The target is small ribosomal subunit protein uS17.

Target sequence: MAIGLNVTEPEVSCADTNCPFHGSLSVRGQTLEGTVASTDMDKTVIVEREYDVRVPKYDRLMKRRSRIPAHAPPCVDLAEGDTVRIAETRPLSKTKSHVVVEQIDTGGAE

Starting binder sequence: SDRLMARIFDLNRQIDRNEARLDEIAARIDALRASEDADSPETRAEIARLERQLDRYLAIGDRLERENDEAVAALQ

Computed backbone of the complex, before any changes:
Amino acid sequence: MAIGLNVTEPEVSCADTNCPFHGSLSVRGQTLEGTVASTDMDKTVIVEREYDVRVPKYDRLMKRRSRIPAHAPPCVDLAEGDTVRIAETRPLSKTKSHVVVEQIDTGGAE
Amino acid sequence: SDRLMARIFDLNRQIDRNEARLDEIAARIDALRASEDADSPETRAEIARLERQLDRYLAIGDRLERENDEAVAALQ
Repeated sequence: MAIGLNVTEPEVSCADTNCPFHGSLSVRGQTLEGTVASTDMDKTVIVEREYDVRVPKYDRLMKRRSRIPAHAPPCVDLAEGDTVRIAETRPLSKTKSHVVVEQIDTGGAE
Repeated sequence: SDRLMARIFDLNRQIDRNEARLDEIAARIDALRASEDADSPETRAEIARLERQLDRYLAIGDRLERENDEAVAALQ
């Protein structure tokens, strides 16, 4: 179990101090799965996650989405459309408190 | 930009709080429906009030989702 999580460890290493595998960043045990919506920013990806809202009146779940910025360590190869796992961390900046810990699935034929 | 990223961070915090509130309200409705007093006029009125409250937080969630989408789109 790498970094205290049941995730696949990257095959390459990096020098990023905010990498949970190769730097000093600690992660919490709660994770979220989502899809990479944007890789346009330096060392940051936008991850879209889906969550359920229970509506007792209709005895069903509603689907909702949110888009979360996450730190993207260089050792995890990420592209738009990829399915990823992110973990909550201490605040990395004024605007980020999540980090990508695993690339689960490629979103396209690349 | 730092301003848009801070907005997105704050919106996600609001979304998390709204999710927690919705879960609380749903759990209270479940508890009232499972109580021995579930059929009383008082309990039915409380459930109706909670359902209206849930509807308000559902609407807030819709707005937060739109604002989150807009802020991310503006980040382009």

Every structure and every effect on binding described here comes from computation, and none has been measured.

The first round changes D to S at position 30, in the binder's first helix, and the design is predicted to bind worse. D30 forms a salt bridge with the target's R54, which neutral serine cannot reproduce. The variant cannot be placed reliably on the target, so the lost charge pairing is only a possible explanation. The starting design is retained.

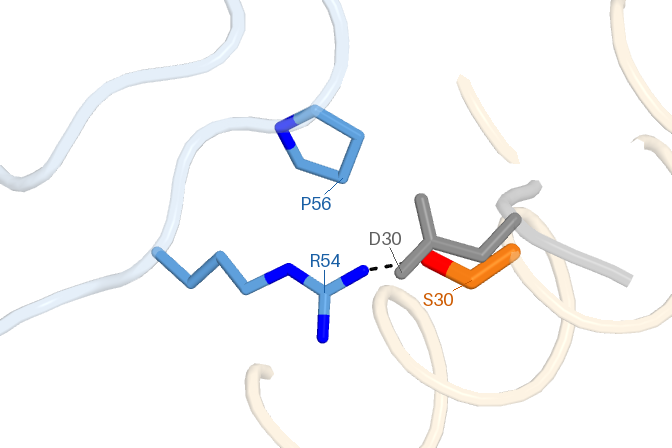
D to S at position 30 beside target R54 and P56, with the old side chain in gray, the new one in orange and target residues in blue. Each close-up shows one of several predicted models, with close polar atoms joined by dashes; only those that persist from model to model count as bonds in the text.

Changing A to G at position 6, in the same helix, leaves the modelled interface about as good as before. Alanine only grazes the target's T95, as does glycine, so the methyl group seems to contribute little. The change is not kept.

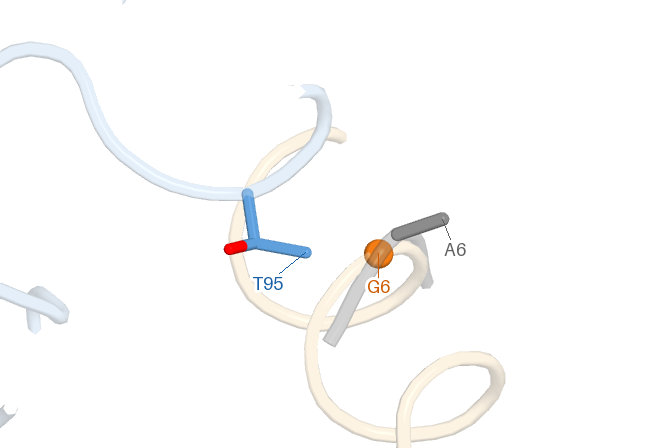
A to G at position 6, with target T95.

With E to H at position 19, also in the first helix, the modelled interface improves. Glutamate pairs with the target's R49 and rests against its Y51. Histidine gives up the salt bridge but stays against Y51 and hydrogen-bonds to the backbone of target D52. Elsewhere, binder A26 meets target R54, and binder E65 trades a salt bridge with target R65 for a hydrogen bond to Y51. A ring that can both lie against tyrosine and bond to the backbone plausibly suits this spot better than a negative charge. This becomes the best design so far, and H19 is carried forward.

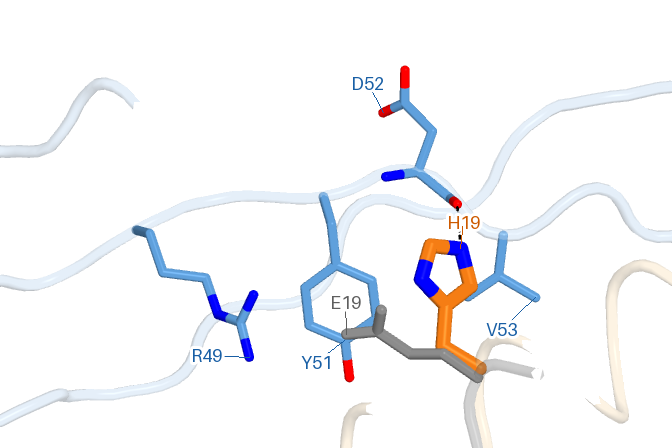
E to H at position 19, with target R49, Y51, D52 and V53.

In the second helix, D to N at position 62 has no appreciable effect on predicted binding. The salt bridge to the target's R64 becomes a hydrogen bond, suggesting that a neutral polar partner is enough. D62 stays.

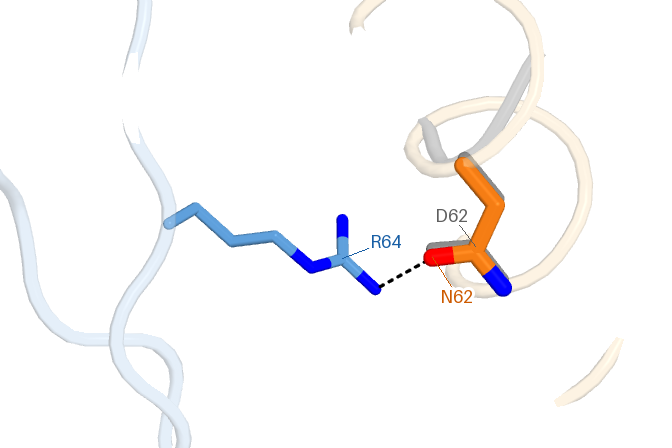
D to N at position 62, with target R64.

Further along that helix, D to E at position 69 gives a design about as likely to bind, by the model. Aspartate forms a salt bridge with the target's R67, whereas the longer glutamate simply lies against it. That ion pair appears dispensable, but the change is not adopted.

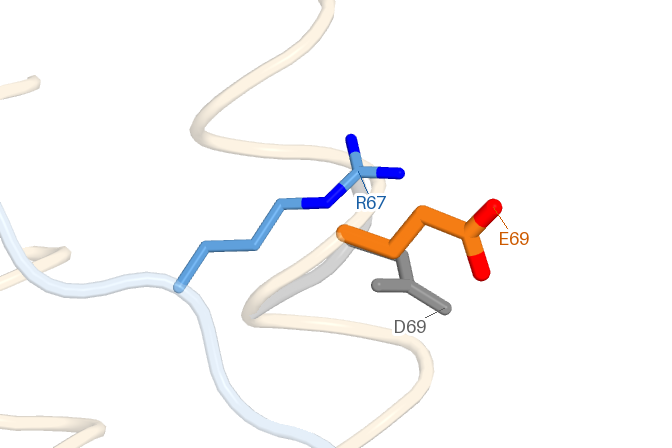
D to E at position 69, with target R67.

The next round changes H to L at position 19 and is predicted to impair binding. Leucine still contacts the target's Y51, but its side chain cannot hydrogen-bond to the backbone of target D52. Binder L58 also loses its backbone hydrogen bond to target R64, while binder N12 gains a bond to target R49. Since glutamate and leucine each touch Y51, histidine's advantage probably lies in its bond to D52, and it is retained.

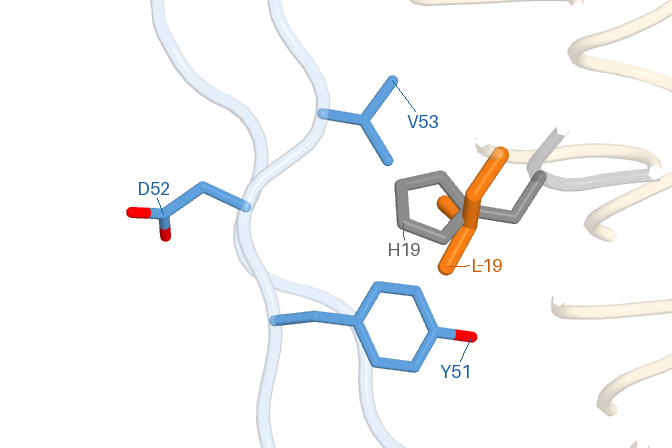
H to L at position 19, with target Y51, D52 and V53.

When N changes to I at position 68, in the second helix, the modelled interface deteriorates. Asparagine hydrogen-bonds to the backbone of the target's R67, while isoleucine can only press against that residue. Binder N12 also loses its bonds to target S66 and the R67 backbone, and binder E65 its bond to target Y51. New nonpolar contacts, including binder M5 with target I46, do not compensate. The R67 backbone seems to need polar partners, and N68 stays.

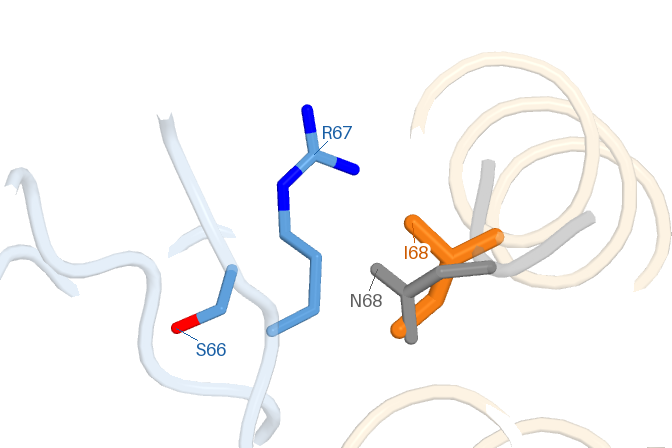
N to I at position 68, with target S66 and R67.

D to S at position 30 is now tried on the design carrying H19, and predicted binding is essentially unchanged. Serine hydrogen-bonds to the target's R54 in place of the salt bridge, although binder L54 loses contact with target V55 and binder E65 loses some of its contacts. The same change is unfavorable in the starting design, so H19 may make the interface less dependent on this charge. D30 remains.

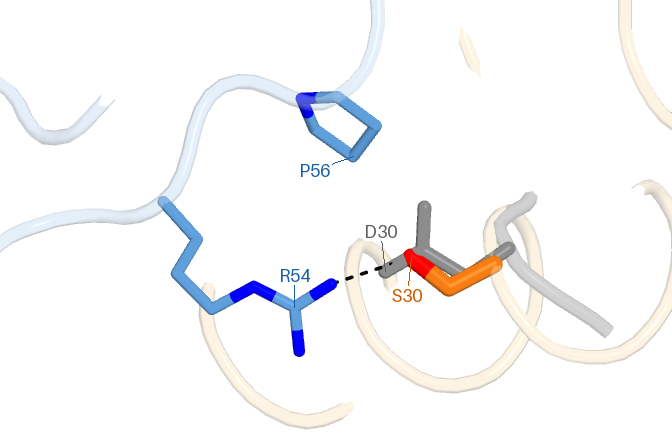
D to S at position 30 in the H19 design, with target R54 and P56.

Changing R to L at position 33, late in the first helix, neither improves nor impairs predicted binding. Arginine lies against the target's P56 and hydrogen-bonds to its backbone, while leucine makes no lasting contact. These peripheral interactions apparently count for little, and the change is set aside.

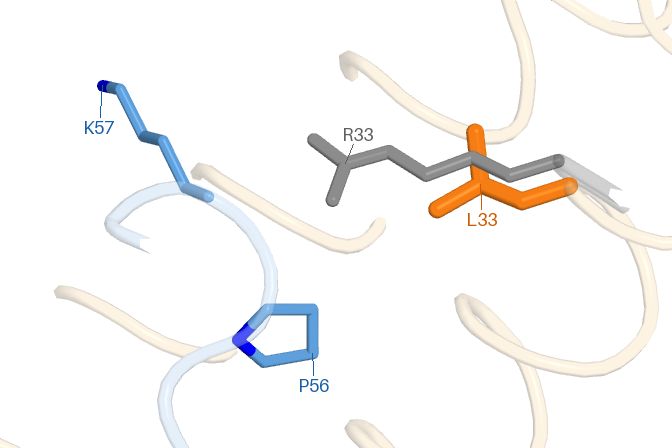
R to L at position 33, with target P56 and K57.

A design with I to Y at position 8, in the first helix, is less likely to bind, by the model. Isoleucine sits against the target's P69. Tyrosine keeps that contact and reaches target R67 too, but binder L75 parts from target M41. The bulkier ring may disturb the fit of the neighboring helix, and I8 is kept.

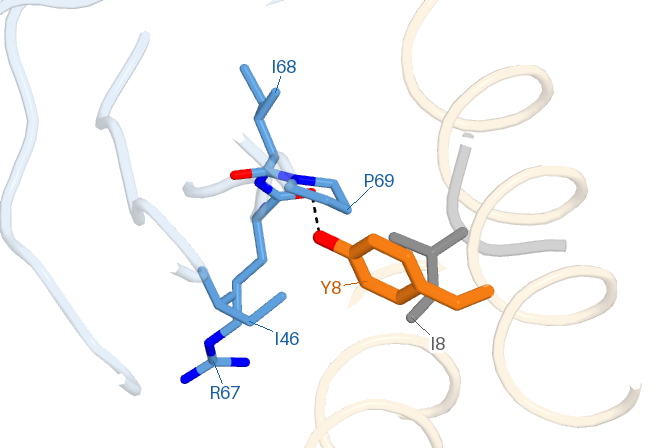
I to Y at position 8, with target I46, R67, I68 and P69.

Next door, F to L at position 9 is predicted to bind about equally well. Phenylalanine rests on the target's T95, whereas leucine only brushes the loop from K94 to S97. Binder D2 comes into contact with T95, and binder N12 bonds to target R49. The aromatic ring seems unnecessary, though leucine offers no advantage and is not kept.

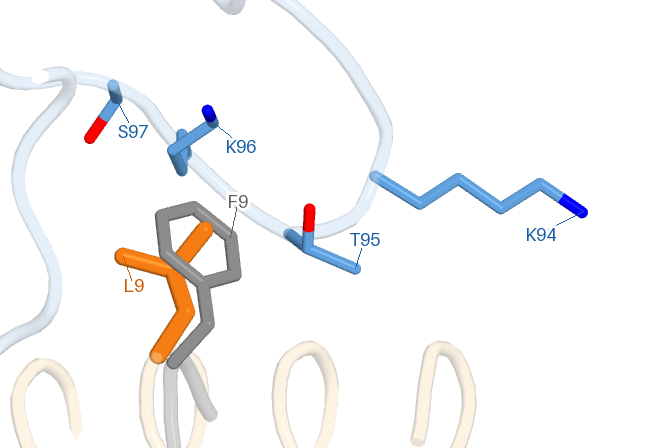
F to L at position 9, with target K94, T95, K96 and S97.

The modelled interface also holds steady with A to V at position 6. Alanine is at the fringe of the target's K94 and T95, and the larger valine settles against T95. As with glycine, a modest difference in size appears to matter little, so A6 stays.

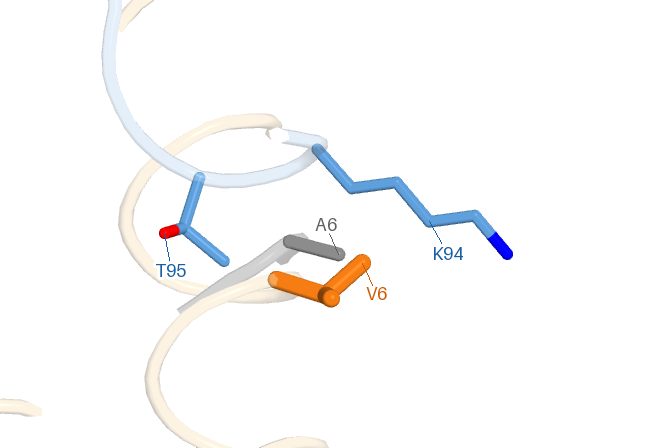
A to V at position 6, with target K94 and T95.

Changing N to E at position 68 makes the design no more or less likely to bind, by the model. Glutamate preserves the hydrogen bond to the backbone of the target's R67, adds a salt bridge with that residue and touches target S66. As with isoleucine, the bonds from binder N12 to S66 and from binder E65 to target Y51 disappear. Unlike with isoleucine, the R67 backbone stays bonded to binder positions 12 and 68, which may explain why glutamate is tolerated. It is not carried forward.

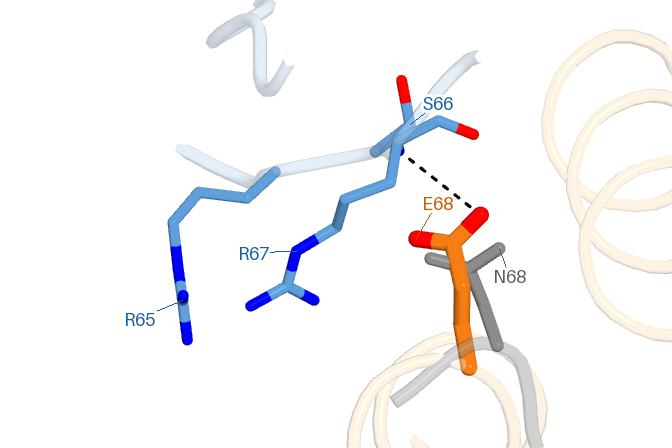
N to E at position 68, with target R65, S66 and R67.

E to T at position 51, in the second helix, leaves predicted binding much as it is. Glutamate lies against the target's K57 without forming a salt bridge, and the shorter threonine hardly reaches it. Binder E65 again loses its bond to target Y51, apparently at little cost. The best design so far stands.

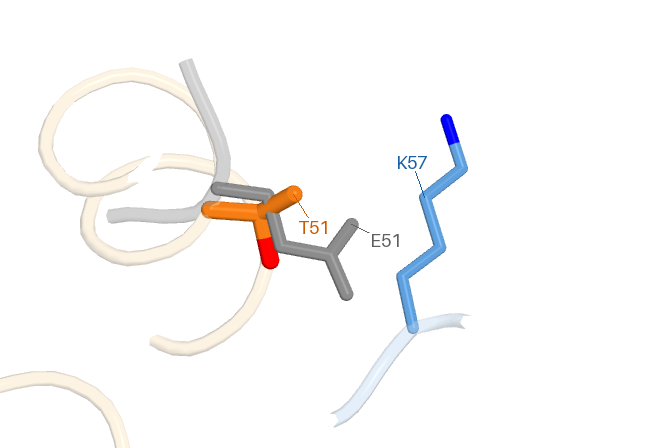
E to T at position 51, with target K57.

After a change of I to L at position 15, in the first helix, the design is predicted to bind worse. Isoleucine fits against the target's Y51 and S66, but leucine only skims them and target R64. Among other shifts, binder A26 loses contact with target R54. The side chains are equal in size and similarly hydrophobic, so isoleucine's branching near the backbone probably provides the closer fit. I15 is retained.

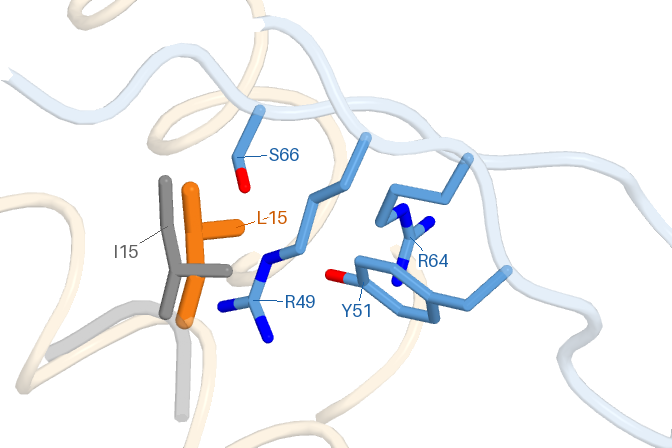
I to L at position 15, with target R49, Y51, R64 and S66.

Changing F to N at position 9 is predicted to improve binding. In place of phenylalanine's contact with the target's T95, asparagine hydrogen-bonds to the backbone of target K94 and to target S97. Binder A6 now rests on K94, and binder D2 on T95. Leucine also brings D2 to T95 without benefit, so the gain more likely comes from the small amide satisfying the loop's polar groups. N9 is kept.

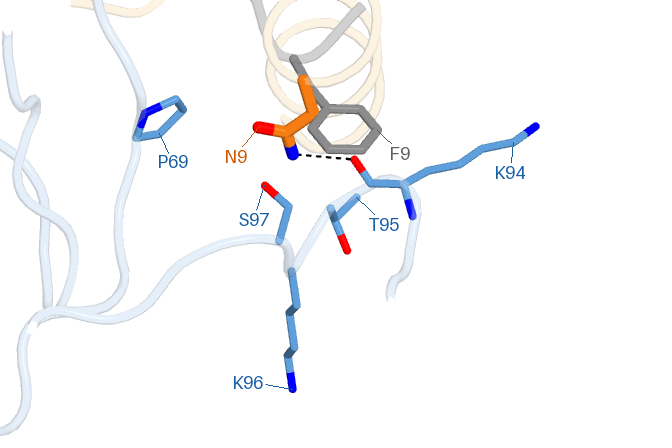
F to N at position 9, with target P69, K94, T95, K96 and S97.

The best design overall combines E to H at position 19 with F to N at position 9. It is predicted to bind far better than the starting design, and its interface is modelled with confidence.

Final binder sequence: SDRLMARINDLNRQIDRNHARLDEIAARIDALRASEDADSPETRAEIARLERQLDRYLAIGDRLERENDEAVAALQ

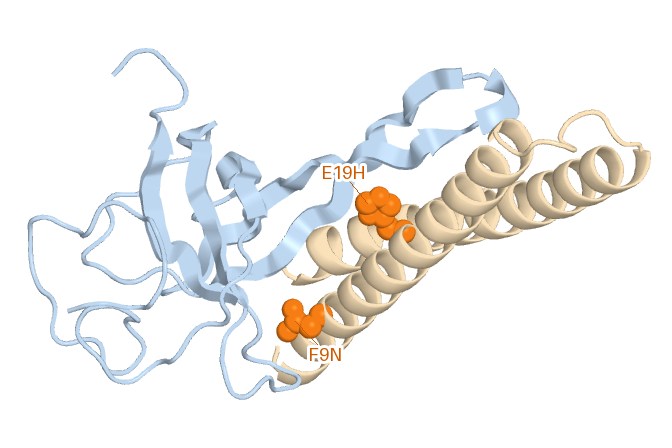
The final complex, with the target in pale blue, the binder in pale orange and the side chains that differ from the start as orange spheres.

Against this target, the predictions favor polar side chains that reach exposed backbone: asparagine at binder position 9 for the target's K94 to S97 loop, histidine at 19 for target Y51 and D52, and asparagine or glutamate at 68 for target R67. Binder N12 also bonds to the R67 backbone, though it is never varied. Close nonpolar fit is favored at binder positions 8 and 15, where isoleucine meets target P69 and Y51 respectively.

Although the target surface is rich in arginine, individual salt bridges from binder positions 30, 62 and 69 appear replaceable with H19 present, and positions 6, 33 and 51 tolerate the changes tried. The predictions argue against leucine at 19 or isoleucine at 68, which sacrifice hydrogen bonds, against the bulk of tyrosine at 8 or the altered branching of leucine at 15, and against serine at 30 while position 19 is still glutamate.